Stepwise changes to a nanobody designed against the RimO TRAM domain

The target is the TRAM domain of ribosomal protein uS12 methylthiotransferase RimO from Hydrogenovibrio crunogenus.

Target sequence: QAKIGKTIQVLVDEVDEEGAIARSKADAPEIDGMVFIPEGHHLNPGDFVEVEVFAADEYDLWATPVG

Starting nanobody (VHH), numbered sequentially along the chain: QVQLVESGGGLVQAGDSLRLSCAASGRLGIGLRIAWFRQAPGKEREFVAAILWSTGRTYYADSVRGRFTISKDNAKNTVNLRMNSLKSEDTAIYYCAAANAFYAPNLSDPNEYDYWGQGTQVTVSS

Predicted structure:
Amino acid sequence: QAKIGKTIQVLVDEVDEEGAIARSKADAPEIDGMVFIPEGHHLNPGDFVEVEVFAADEYDLWATPVG
Amino acid sequence: QVQLVESGGGLVQAGDSLRLSCAASGRLGIGLRIAWFRQAPGKEREFVAAILWSTGRTYYADSVRGRFTISKDNAKNTVNLRMNSLKSEDTAIYYCAAANAFYAPNLSDPNEYDYWGQGTQVTVSS
Repeated sequence: QAKIGKTIQVLVDEVDEEGAIARSKADAPEIDGMVFIPEGHHLNPGDFVEVEVFAADEYDLWATPVG
Repeated sequence: QVQLVESGGGLVQAGDSLRLSCAASGRLGIGLRIAWFRQAPGKEREFVAAILWSTGRTYYADSVRGRFTISKDNAKNTVNLRMNSLKSEDTAIYYCAAANAFYAPNLSDPNEYDYWGQGTQVTVSS
């Protein structure tokens, strides 16, 4: 998809041992779905983090933290 | 482990409505995605609708968008599929399935769903 490979900033909503669920910031309005961050268990709810998208469907993104 | 039990199937006429329920139990983590698939005789399983348990975000196949509504009931740990304006083409066994959304990006691929109910028959007569 056109979004794969992009780096975006997301707000982390929930975290458990499997990963983190986030949403894009308001300044990225083309992304209105969930952002799933496997291996994001070290993140904290309320964090703003940069992530690189590695998969997408018409609704949601999957991403990895950058840096 | 997640266990899923469907209920609510039956025989209805075209144009009728029907509500299916999927009772979920076990480990309901934040990445839990519960979906309905259906399978008509001689056909492959087809994605119908899904809901992400933690957020309530819903997803629909184009063939049912606007007619079917998926929802959850946190008090009962159930996922419901309200099916309106039923057509004969909706006749199938309806299955509830669960996947870990963190590792299952192909929403409509039944092979990415690890847990399945036994199925409930929906028959729509013309």

All structures and outcomes described here are computational predictions, and none has been measured in an experiment.

Round 1. The binder changes from F to N at position 102 in CDR3, where the phenyl ring lies against target E18, G19, A20, I21, F36, I37 and P38. After this change, the binder is predicted to bind far more loosely, and F102 stays. The variant cannot be placed on the target with confidence. A small polar amide probably cannot replace a ring that covers so much largely nonpolar surface.

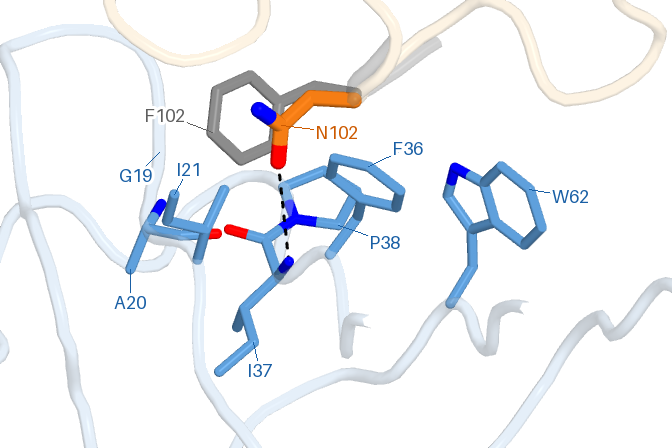
F to N at binder position 102, with the old side chain in gray, the new one in orange, and target residues including I21, F36 and P38 in blue. Dashes in these pictures mark polar contacts in a single prediction; the text counts only contacts that most of the models share.

Round 2. The change is S to A at position 108, a CDR3 residue with no lasting target contact. Predicted binding holds steady versus the best design so far, which keeps S108. Alanine does not engage the target either, so the serine hydroxyl appears to matter little to the interface.

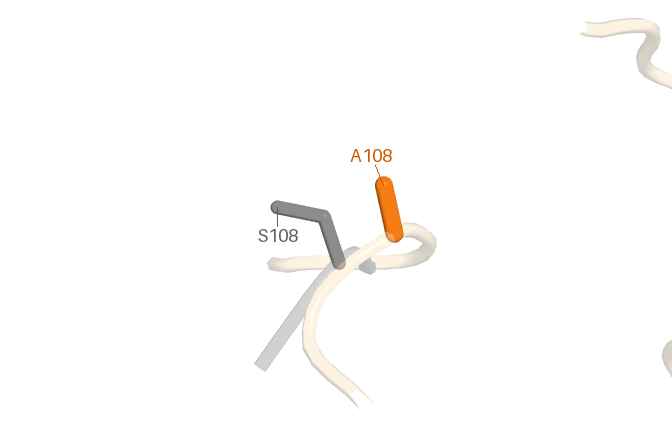
S to A at binder position 108, with no target residue near enough to be drawn.

Round 3. In CDR1, R changes to Y at position 33, where the arginine only grazes target W62. The change is predicted to be a wash and is not carried forward. The tyrosine rests against target F36 and forms a hydrogen bond with target D60. These added contacts bring no evident predicted gain, and the contacts alone do not show why.

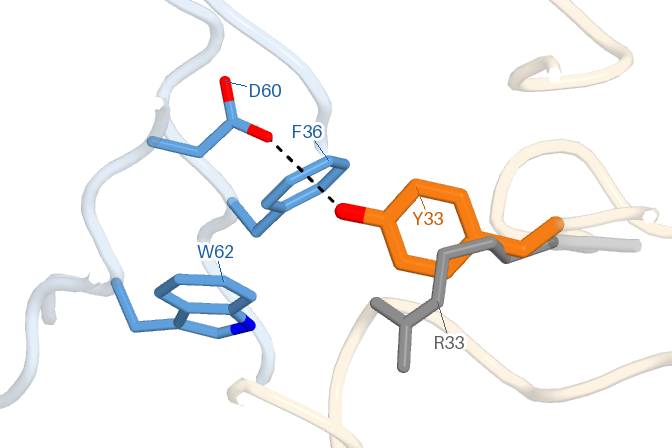
R to Y at binder position 33, with target F36, D60 and W62.

Round 4. The change is R to Q at position 57 in CDR2. The arginine lies along target M34 and forms a salt bridge with target D60. With glutamine, the binder is expected to bind as before, and R57 remains. The new side chain only brushes target D32 and M34, suggesting that the salt bridge is dispensable in this design when a flexible polar residue takes its place.

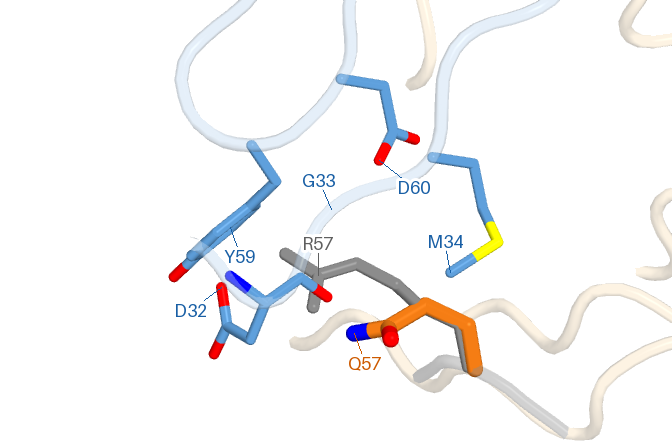
R to Q at binder position 57, with target D32, M34 and D60.

Round 5. Also in CDR2, S changes to G at position 54, where the serine makes marginal contact with target E14 and I21. Predicted binding improves over the best design so far, and G54 is carried forward. Glycine keeps only a faint contact with target E14, so no new interaction explains the gain. Its backbone freedom may let the loop settle more comfortably against the target.

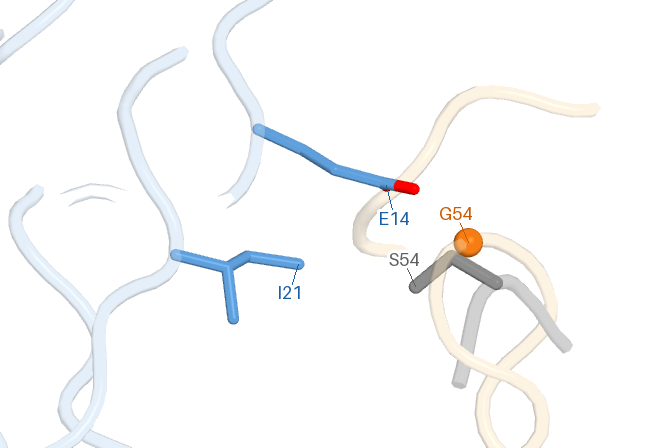
S to G at binder position 54, with target E14 and I21.

Round 6. Two changes come together: I to F at position 30 in CDR1 and G to M at position 54 in CDR2. Binder I30 fits against target E14, V15, D16 and I21, with a backbone hydrogen bond to D16, while binder G54 skims target E14. The pair is predicted to be a large setback, and neither change is kept. Binder F30 retains target E14, D16 and I21 but loses V15 and the hydrogen bond, and binder M54 adds no contact. Target E18 gains a backbone hydrogen bond with binder G31 and loses its bond with binder N100. Extra bulk may shift the loops, although this round cannot assign the loss to either change.

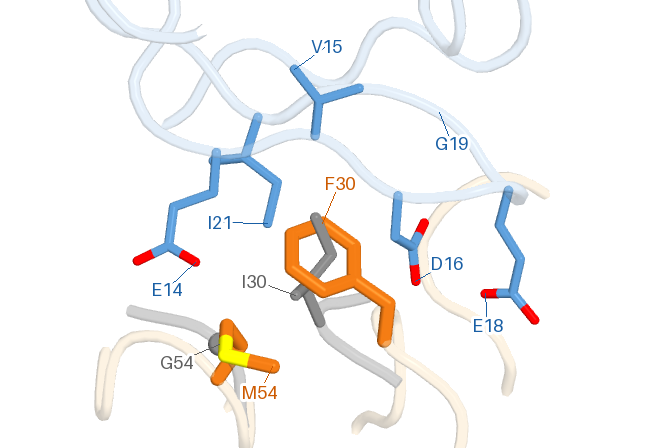
I to F at binder position 30 and G to M at position 54, with target E14, V15, D16, E18 and I21.

Round 7. In CDR3, Y changes to L at position 103, where the ring leans on target P38. After this change, the binder is predicted to bind about as well as before, and Y103 stays. Leucine has no persistent target contact, and the hydrogen bond between binder N100 and target E18 also disappears. Neither interaction seems essential in this design.

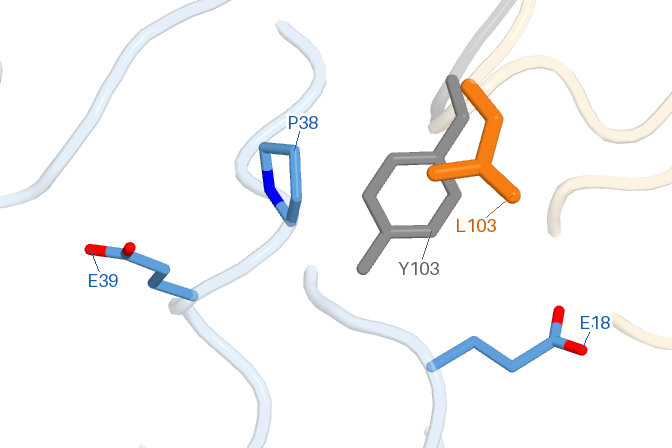
Y to L at binder position 103, with target E18, P38 and E39.

Round 8. The change is I to Y at position 30, the CDR1 residue that sits against target E14, V15, D16 and I21. Predicted binding deteriorates sharply versus the best design so far, so I30 is retained. Tyrosine keeps target E14 and D16, including the backbone hydrogen bond, but loses V15 and I21. Binder P105 picks up a contact with target A55. Both aromatic replacements at position 30 lose target V15, which suggests that this surface suits a compact aliphatic side chain better than a broad ring.

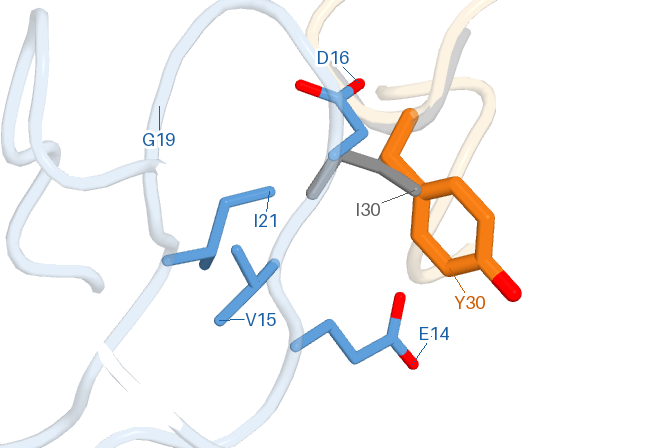
I to Y at binder position 30, with target E14, V15, D16 and I21.

Round 9. This round combines L to I at position 52 in CDR2 with L to P at position 107 in CDR3. Binder L52 contacts target I21, M34 and F36, and binder L107 contacts target Y59. The combination is a predicted improvement, and both changes are carried forward. The isoleucine keeps target M34 and F36, the proline just reaches target D57, and binder N106 gains a backbone hydrogen bond to that same aspartate. Proline may hold CDR3 in a shape that favors this bond, but neither change is tested alone, so neither can take the credit.

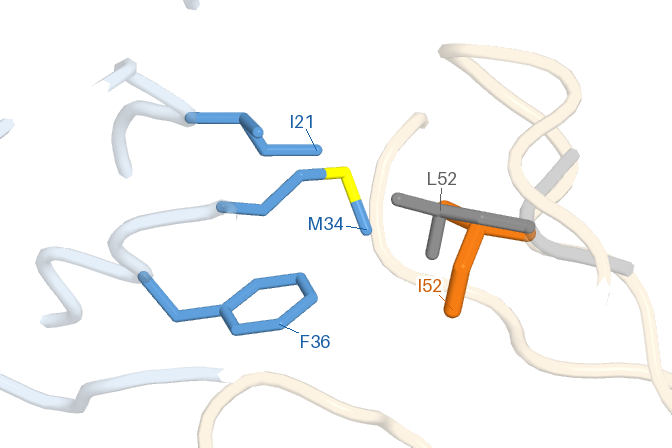
L to I at binder position 52, with target I21, M34 and F36.

Round 10. In CDR2, R changes to L at position 57, where the arginine touches target M34 and pairs with target D60. After this change, the binder is expected to bind much more loosely, and R57 stays. Leucine keeps the methionine contact and loses the salt bridge. Glutamine also loses that bridge in round 4 without a predicted penalty, so the likelier problem is a nonpolar side chain near the acidic target residues D32 and D60. The binder has changed elsewhere since that round, which limits the comparison.

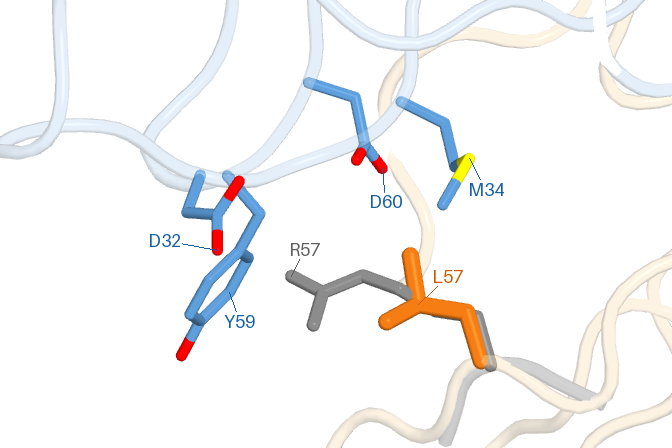
R to L at binder position 57, with target D32, M34, Y59 and D60.

Round 11. The change is Y to V at position 103, the CDR3 residue resting on target P38. Predicted binding falls far below that of the best design so far, and Y103 is kept. Valine makes no stable target contact, but neither does the tolerated leucine of round 7, so contacts do not explain the difference. Valine branches next to the backbone and may distort the loop beside binder F102, or the loop may be less forgiving now that it contains P107.

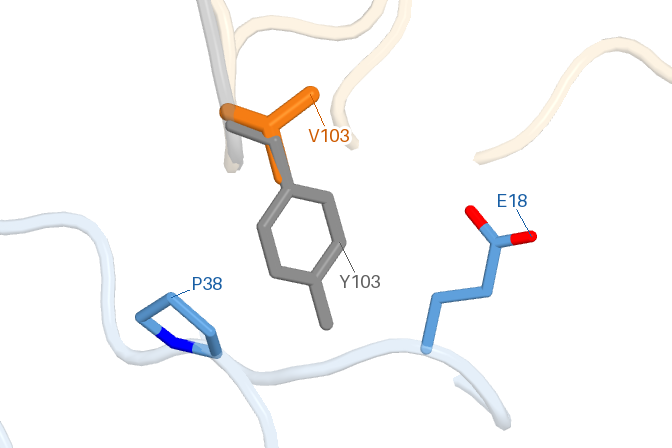
Y to V at binder position 103, with target E18 and P38.

Round 12. In CDR3, F changes to D at position 102, whose ring spans target residues E18 to I21 and F36 to P38. The change is predicted to be a major setback and is discarded. As with asparagine, no reliable bound arrangement emerges. Both results point to a need for a large hydrophobic side chain, and aspartate may also be repelled by the nearby target D16 and E18.

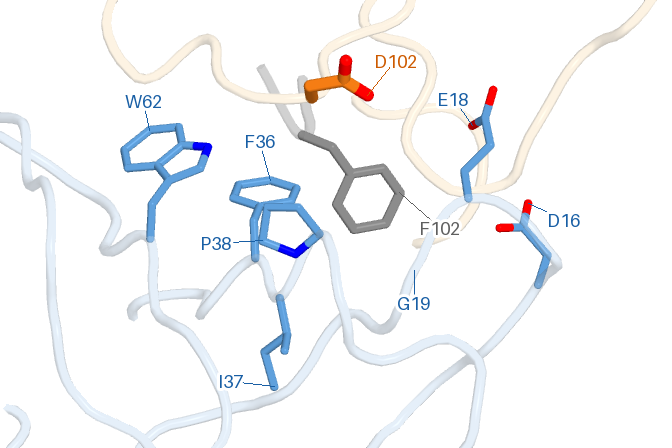
F to D at binder position 102, laid onto the earlier design's pose, with target D16, E18, F36 and P38.

Round 13. The change is T to V at position 55 in CDR2, where the threonine contacts target I21 and M34. With valine, the binder is predicted to bind tighter, and V55 joins the best design so far. The new residue sits against target E14 and I21 and forms a backbone hydrogen bond to E14. Replacing a hydroxyl with a methyl group preserves the branched shape, and probably suits the nonpolar target I21 while letting the backbone approach the target strand.

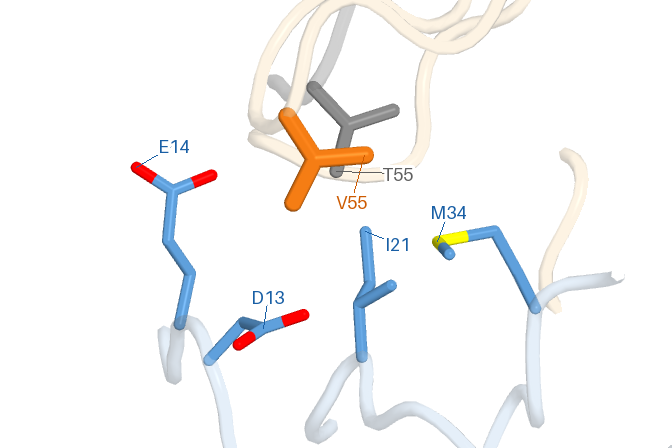
T to V at binder position 55, with target D13, E14, I21 and M34.

Round 14. Two CDR3 residues change together, P to Y at position 105 and P to T at position 107. In the best design so far, binder P105 contacts target D57 and W62, and binder P107 now rests on target Y59. Predicted binding holds steady, and both prolines remain. The tyrosine reaches target F54, A55 and W62, while the threonine keeps target Y59 and makes backbone and side-chain hydrogen bonds to target D57. Binder F47 also meets target Y59. However, the backbone hydrogen bonds from binder F102 to target W62 and from binder N106 to target D57 are lost, so gains and losses plausibly cancel.

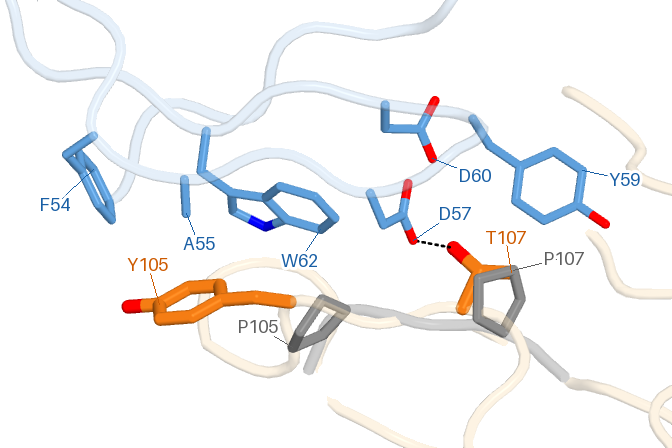
P to Y at binder position 105 and P to T at position 107, with target F54, A55, D57, Y59 and W62.

Round 15. In CDR3, N changes to D at position 106, which has a backbone hydrogen bond to target D57. The change is expected to be a large setback, and N106 stays. The aspartate loses the bond and scarcely contacts target D57. Because the two side chains are nearly the same size, repulsion between negative charges is the most plausible cause.

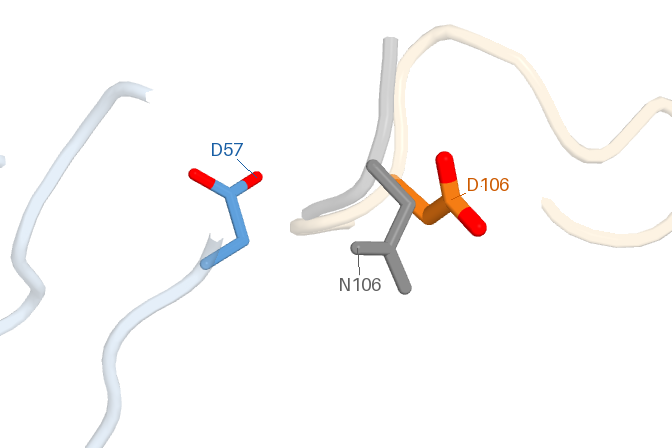
N to D at binder position 106, with target D57.

Round 16. The change is V to Y at position 55 in CDR2. The valine lies against target E14 and I21, with a backbone hydrogen bond to E14. After this change, the binder is predicted to bind more loosely, and V55 is retained. Tyrosine keeps the backbone bond, adds a hydrogen bond to target R23 and shifts its packing to target M34, which binder I52 also regains. These contacts apparently do not make up for the close fit of a small side chain against target E14 and I21.

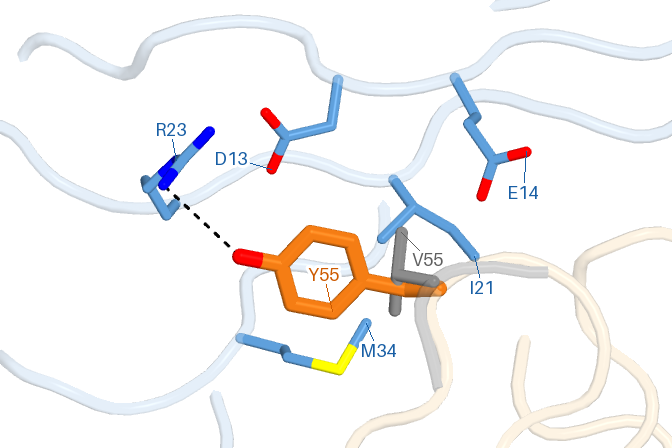
V to Y at binder position 55, with target E14, I21, R23 and M34.

Round 17. In CDR1, R changes to N at position 27, where the arginine forms a salt bridge with target E17. Predicted binding is about level with the best design so far, which keeps R27. Asparagine makes only glancing contact with that glutamate. The salt bridge involves a target loop and may be exposed enough to water that it contributes little.

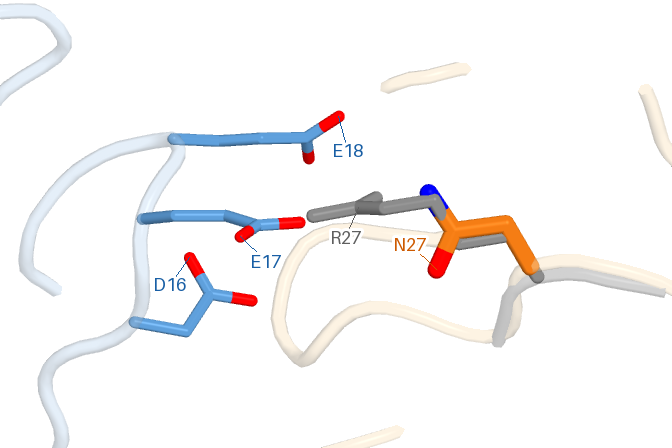
R to N at binder position 27, with target D16, E17 and E18.

The best design overall is the one from round 13. It carries L to I at position 52, S to G at position 54, T to V at position 55 and L to P at position 107. It is predicted to bind far better than the starting nanobody, and its interface is modelled with confidence.

Final sequence: QVQLVESGGGLVQAGDSLRLSCAASGRLGIGLRIAWFRQAPGKEREFVAAIIWGVGRTYYADSVRGRFTISKDNAKNTVNLRMNSLKSEDTAIYYCAAANAFYAPNPSDPNEYDYWGQGTQVTVSS

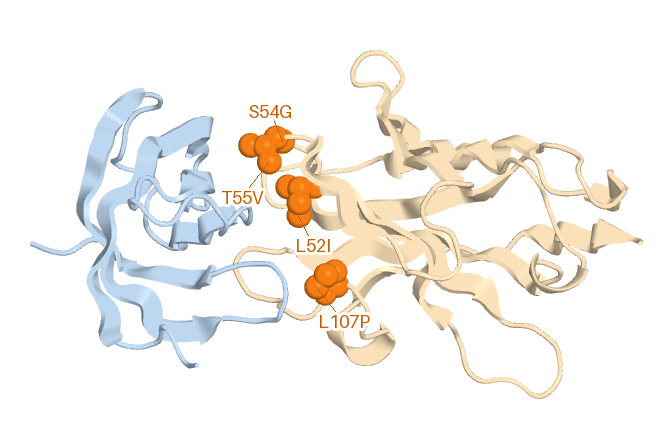
The whole final complex, with the target in pale blue, the binder in pale orange and the side chains that differ from the start as orange spheres.

Against this target, the predictions favor well-fitted hydrophobic side chains on the strands around target I21 and F36. Binder F102 supplies a large nonpolar ring, while I30 and V55 supply compact, branched groups. Binder I52 also touches target F36, and glycine is preferred to serine at binder position 54. Backbone hydrogen bonds complete this arrangement, from binder I30 to target D16, binder V55 to target E14, binder A101 and F102 to target W62, and binder N106 to target D57. The predicted benefit of binder I52 and P107 is established only as a pair.

Near the target's acidic loops, the predictions favor arginine or glutamine at binder position 57 and neutral asparagine at position 106, although individual salt bridges appear replaceable. They disfavor small polar or acidic residues at binder position 102, aromatic rings at 30, tyrosine at 55, leucine at 57, valine at 103 and aspartate at 106. Additional contacts do not by themselves improve predicted binding, which seems to depend more on matching each side chain's shape and polarity to its surroundings.